# Nanobody recognition of a DUF6894 protein

The target was a DUF6894 domain-containing protein from *Rhizobium rosettiformans*.

Target sequence: MFYFDIRTEVCTIPDVEGIFMPTADHAIREAQLAARDMVIEAIMRETAIDGTTIEVRDEAGNIVEAVPLTSVIKFGHPHSASGT

Starting nanobody: QVQLQESGGGLVQPGGSLRLSCAASGSFSFPIKRGWYRQAPGKQREQVATISVFGRINYADSVKGRFTISRDNAKNTVYLQMNSLKPEDTAVYYCNAQYITSDGSPGESWGQGTQVTVSS

In silico complex, binder last:
Amino acid sequence: MFYFDIRTEVCTIPDVEGIFMPTADHAIREAQLAARDMVIEAIMRETAIDGTTIEVRDEAGNIVEAVPLTSVIKFGHPHSASGT
Amino acid sequence: QVQLQESGGGLVQPGGSLRLSCAASGSFSFPIKRGWYRQAPGKQREQVATISVFGRINYADSVKGRFTISRDNAKNTVYLQMNSLKPEDTAVYYCNAQYITSDGSPGESWGQGTQVTVSS
């Protein structure tokens, strides 16, 4: 069982329901996918994404990973595939 | 403030199908959880289906296998496909969104409701 808390600059929104996932790696990948969706929504609404982090927490309360929304953005060249 | 607009309700015969839609608009950073609730006359509002940004989907036991929640993030819209409708599904259906506001605070919004009537 893993929990996906959302930390913002003003509060932390706790996940009280949780989601069963077989491993921490599955939970981390799900948090990264959710962060991408959040970034897409923020871009569409022209709102800031800095200061928001998804904290993946296990059943014992340990944070197994923190996923800042900015961490899912790649700032490299979209054309880094060698001028194709 | 997020505004929710429902559509797709109506009168249908038992065994029929309807698809409800809920479009979200207004100022917010990101919806966390979207869902459908219903209230029949003389009853309390009950959860029908929810979908979270983290992939958690929940259905009431009375609708499992008949109703399907889905979302289209590009349209900021959540759908409820209702198949094999029964008279006990008759209710006002409300959509709900839980979201993060632009200042980072949690928010919640409800639609005004759409009537679904299942009758011969």

All structures were modeled rather than measured, so every effect on binding should be read as a prediction.

## The nonpolar contacts of the loops

The first candidate carried P106M in CDR3, where the proline lay against target I13. With this mutation in place, the nanobody was predicted to bind about as well as before. Methionine met the same isoleucine, so its extra length apparently added little, and the starting sequence remained the template.

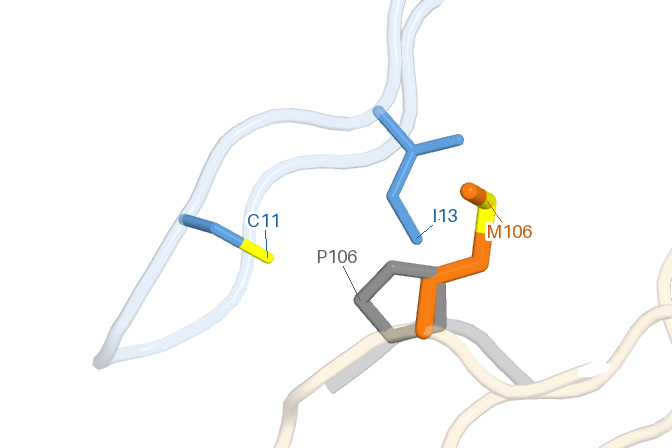
P106M near target C11 and I13, with the old side chain gray, the new one orange and target residues blue. Here and below, any dashes link polar atoms that lie close in one sampled model; a bond that most other predictions lack is treated as absent in the text.

F30V and F54G removed two aromatic rings: F30 in CDR1 had touched target M38, while F54 in CDR2 had nestled among target F4, I6, A34 and I54. Predicted binding deteriorated, and the complex could not be modeled reliably. Glycine probably left a hydrophobic pocket empty, although F30V may have shared the blame.

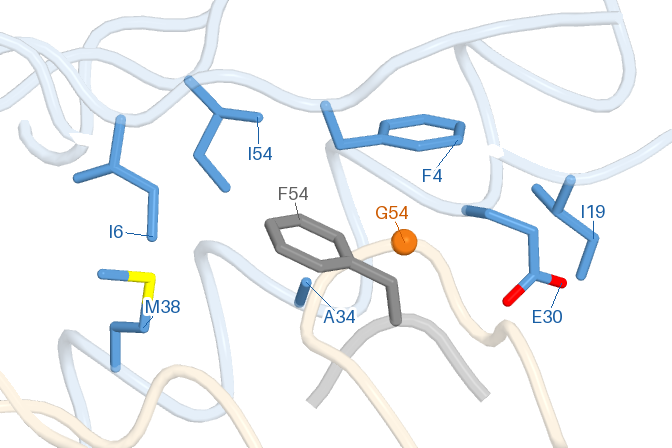
F54G amid target F4, I6, I19, E30, A34, M38 and I54.

The next candidate combined F28Q, F54Y and S102F. F28 had rested on target R45, F54 had occupied its pocket, and S102 had grazed target T47. The set was a loss for computed binding and gave no dependable pose. Burying a tyrosine hydroxyl among nonpolar groups can be costly, but either companion mutation could also have been responsible.

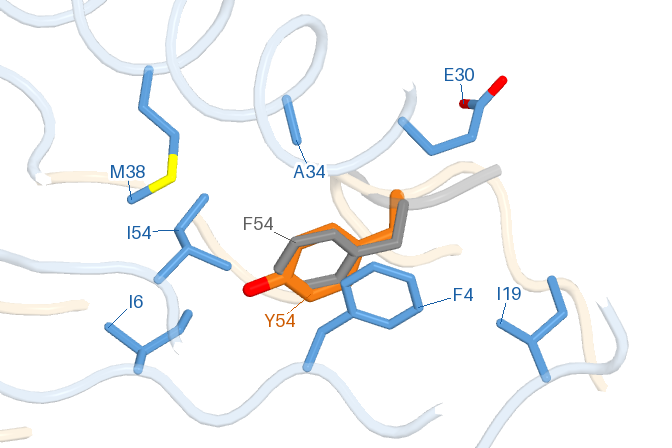
F54Y amid target F4, I6, I19, E30, A34, M38 and I54.

F30H replaced the ring on target M38, and S105W replaced a CDR3 serine that only brushed target V10 and C11. Swapped into the template, the pair boosted predicted binding and was carried forward. H30 kept M38, reached target T52 and L69, and hydrogen-bonded to target D50, while W105 covered V10 and C11. Binder F28 and S29 also gained backbone hydrogen bonds to target R45. A polar ring plausibly suited the partly acidic patch, and a broad indole the nonpolar one, though their contributions were not separated.

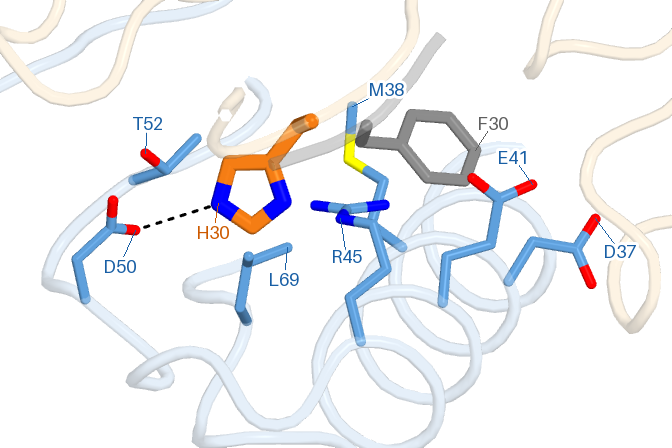
F30H with target D37, M38, E41, R45, D50, T52 and L69.

V53G removed a CDR2 side chain lying on target A34 and M38, while G104F enlarged a CDR3 glycine that made a backbone hydrogen bond to target T8. The candidate was expected to bind far less tightly, and its placement was uncertain. Lost packing at 53, crowding at 104, or both could explain this.

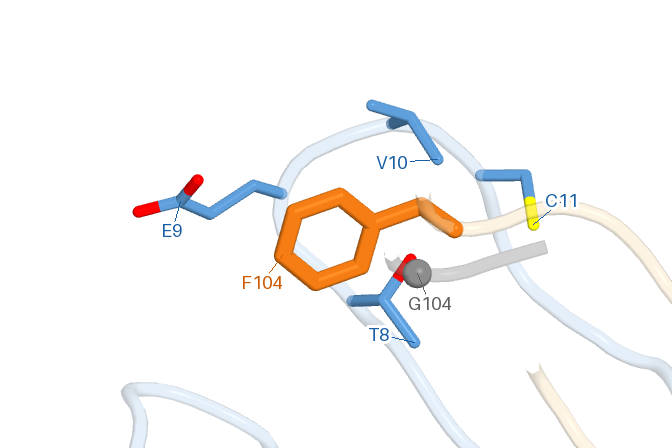
G104F laid onto the template's pose, near target T8, E9, V10 and C11.

F28P, H30F and P106A altered the residue holding target R45, the histidine bonded to target D50 and the proline on target I13. With all three in place, the modeled nanobody bound worse. P28 shifted to target T47, and F30 touched target M38, A42 and L69 without bonding to D50; A106 still met I13. The backbone bonds from positions 28 and 29 to R45 disappeared, as did packing of binder N73 on target E41. The lost hydrogen bonds were a likely cost.

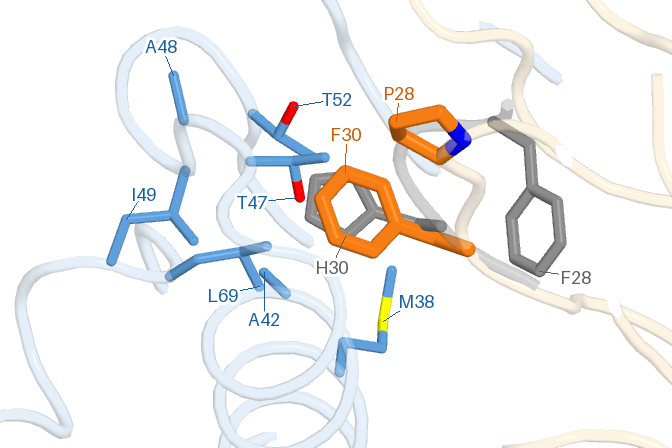
H30F and F28P with target M38, A42, T47, A48, I49, T52 and L69.

## The CDR2 pocket and its surroundings

F54M exchanged the pocket ring for a flexible chain, and G104D put a charge on the residue bonded to target T8. Computed binding deteriorated sharply, leaving no trustworthy pose. Methionine may have filled the pocket poorly, or aspartate may have disturbed a loop shape that needed glycine.

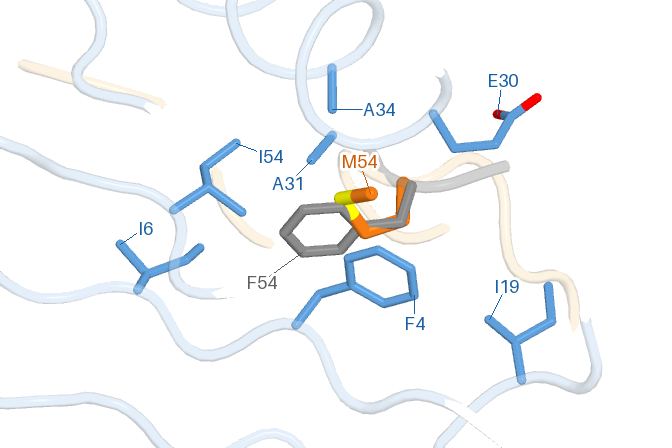
F54M amid target F4, I6, I19, E30, A31, A34 and I54.

G55H added a side chain next to binder F54, where glycine had made no lasting target contact. It was a gain for predicted binding and joined the template. H55 leaned on target E30 and hydrogen-bonded to it, suggesting that a donor at the pocket's rim had found an available acidic partner.

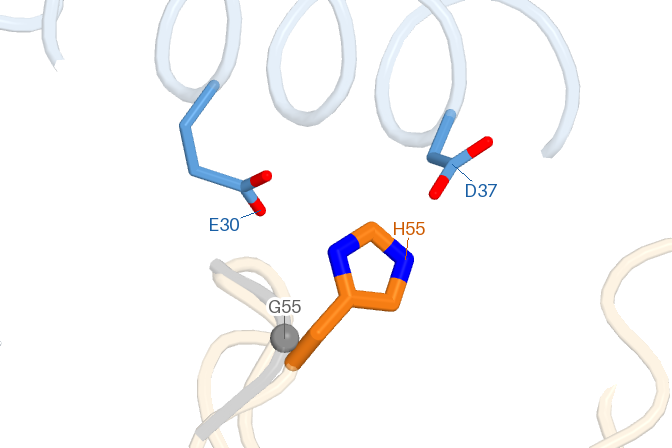
G55H with target E30 and D37.

I32V shortened a CDR1 side chain touching target I6. Placed in the template, it did not appreciably alter modeled binding and was not kept. Valine still reached I6, so the missing carbon seemed dispensable.

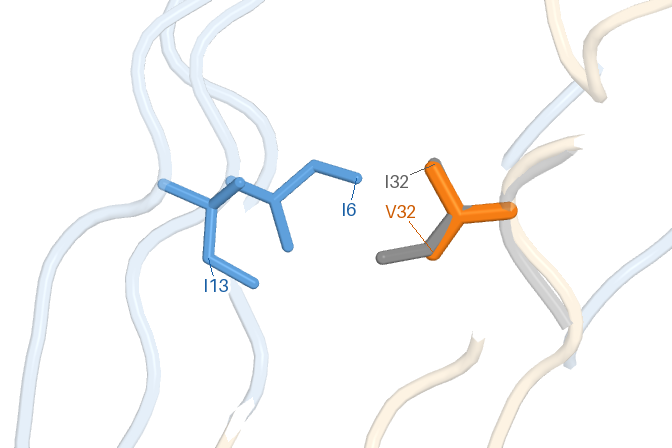
I32V with target I6 and I13.

S29G and G104L changed residues that made backbone hydrogen bonds to target R45 and T8, respectively. The pair left the nanobody binding less tightly in the prediction. L104 kept its bond and packed against target T8, E9 and D50, but G29 lost steady contact. Bonds from binder F28 to R45 and binder N73 to target D37 also vanished. Glycine may have loosened CDR1, or leucine may have displaced the binder.

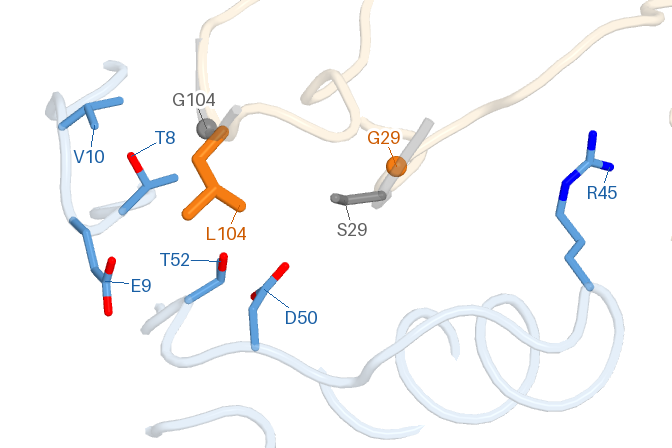
G104L and S29G with target T8, E9, V10, R45, D50 and T52.

F54L changed the pocket residue again, together with N58R, where asparagine had skimmed target E17. With these mutations, the nanobody was expected to bind worse. R58 formed a salt bridge with E17 and binder I32 reached target I13, but L54 retained only target F4 and A34. Binder V53 lost target A34, H55 its bond to E30, and R56 its packing on E17. The added charge pair apparently could not offset a poorly seated CDR2.

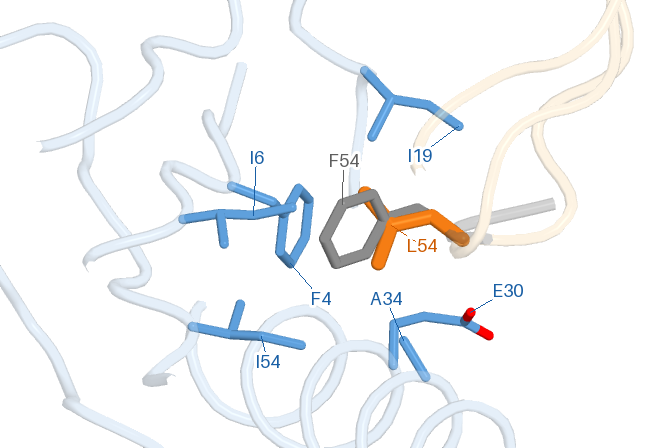
F54L amid target F4, I6, I19, E30, A34 and I54.

## The charged borders at target R45 and E17

F28I and P31I replaced CDR1 residues resting on target R45 and E41, respectively. The pair was roughly neutral for predicted binding and was set aside. I28 still touched R45 without the backbone bond, and I31 only grazed E41 and R45. A new hydrogen bond from binder N76 to R45 may have compensated.

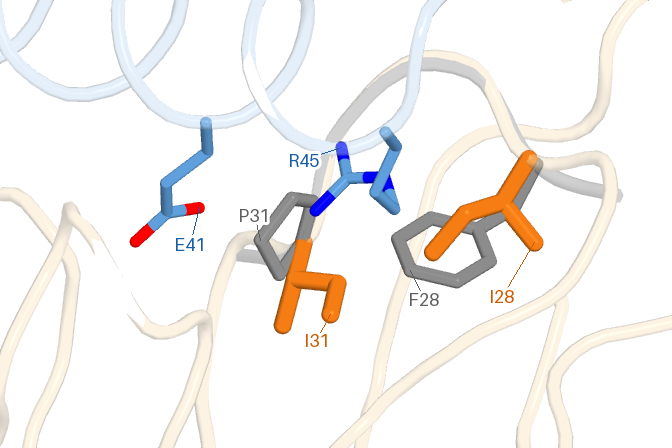
F28I and P31I with target E41 and R45.

P31R, F54K and D103W changed the proline on target E41, the pocket ring and an aspartate that scarcely reached target V10. Introduced into the template, they severely impaired computed binding, and no reliable pose emerged. Placing lysine's charge in a hydrophobic pocket was a likely penalty, though it was not tested alone.

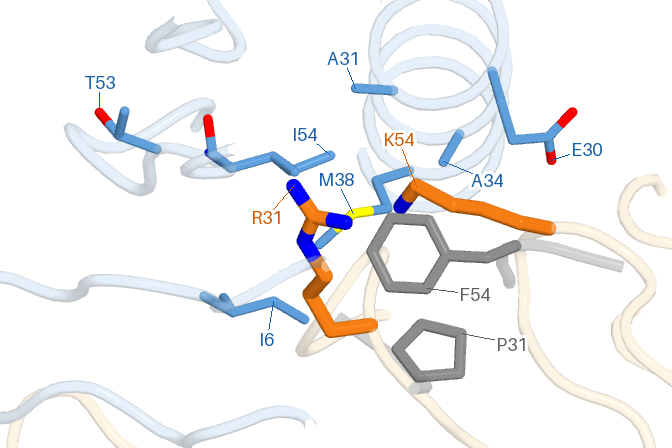
F54K and P31R laid onto the template's pose, with target I6, E30, A31, A34, M38, T53 and I54.

R56K exchanged a CDR2 arginine that lay along target E17 and I19, formed a salt bridge with E17 and bonded to the backbone of target G18. The candidate was predicted to bind about as tightly, and the template stood. Lysine preserved all of this except the packing on E17, although binder N73 lost its bond to target D37. Either long cation seemed adequate.

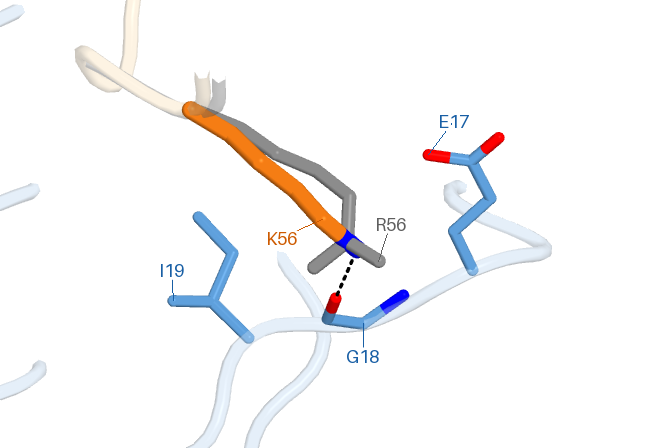
R56K with target E17, G18 and I19.

G26E, V53I and W105V altered a glycine brushing target R45, the valine on target A34 and M38, and the tryptophan over target V10 and C11. Together they weakened modeled binding. E26 found no steady partner, I53 kept only M38, and V105 hardly reached its patch. Binder S27 took over from F28 in packing on R45, and H30 lost target T52 and L69. Thinner packing across several sites was the probable cause.

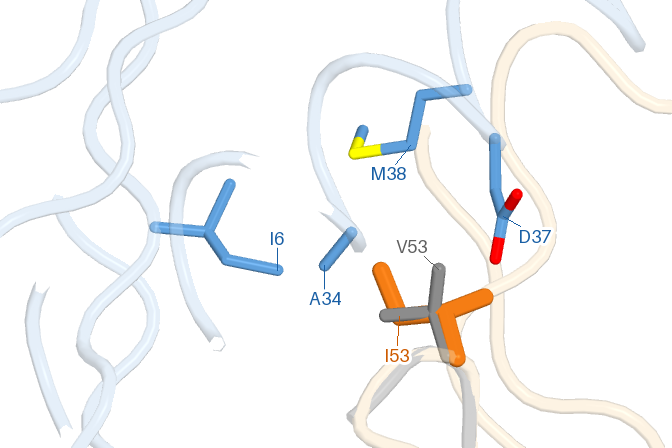
V53I with target I6, A34, D37 and M38.

S29A, R56K and N58T changed the serine bonded to target R45, the arginine paired with target E17 and the asparagine grazing that glutamate. Predicted binding improved, and all three entered the template. A29 kept the backbone bond, K56 held target E17, G18 and I19, and T58 made no steady contact. Binder H30 gained packing on target D50, but V53 lost target A34, and framework R71 and N73 lost their bonds to target D37. These contacts did not clearly explain the gain; R56K alone had been about neutral.

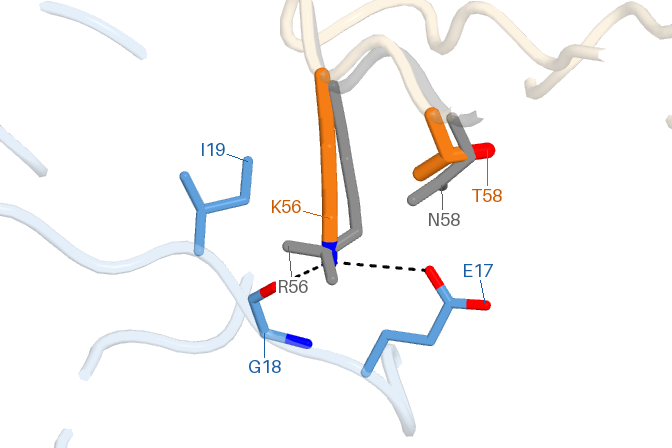
R56K and N58T with target E17, G18 and I19.

P31I and S102G replaced a proline that by then only skimmed target M38, E41 and R45, and a serine with no stable target contact. The pair was expected to tighten binding and was retained. Neither new residue engaged the target steadily, but binder V53 regained target A34 and R71 its salt bridge with target D37, while H30 lost target L69. The effect was presumably indirect, perhaps through loop shape.

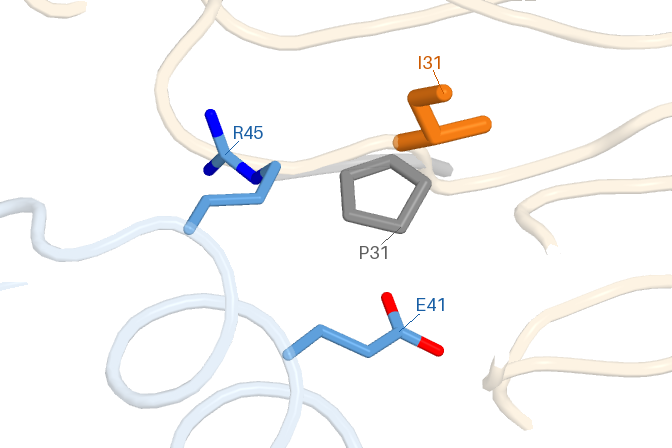
P31I with target E41 and R45.

## The assembled interface

The best design carried S29A, F30H, P31I, G55H, R56K, N58T, S102G and S105W. It had a confidently modeled interface and was predicted to bind far better than the starting nanobody.

Final sequence: QVQLQESGGGLVQPGGSLRLSCAASGSFAHIIKRGWYRQAPGKQREQVATISVFHKITYADSVKGRFTISRDNAKNTVYLQMNSLKPEDTAVYYCNAQYITGDGWPGESWGQGTQVTVSS

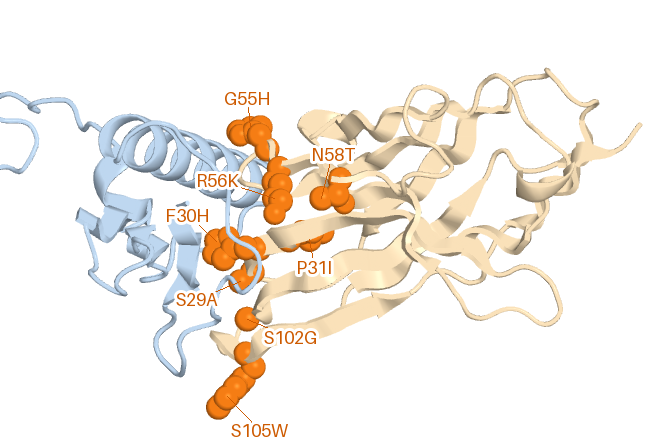
The final complex, with the target pale blue, the binder pale orange and the mutated side chains as orange spheres.

The predictions favored a hydrophobic center, with binder F54 in the pocket of target F4, I6, A34 and I54, and V53 on target A34 and M38. Nonpolar I32, I100 and P106 covered target I6, T8 and I13, with valine tolerated at 32 and methionine at 106. A large aromatic at 105 covered target V10 and C11.

Around this center, the favored designs met the target's acids with donors and cations: binder H30 at D50, H55 at E30, K33 and either lysine or arginine at 56 against E17, R71 at D37, and N73 at E41. They also kept backbone hydrogen bonds from CDR1 to target R45 and from G104 to target T8.

The predictions argued against replacing binder F54, resizing V53 or adding a side chain to G104. Every candidate that did so fared worse, although each also carried other mutations.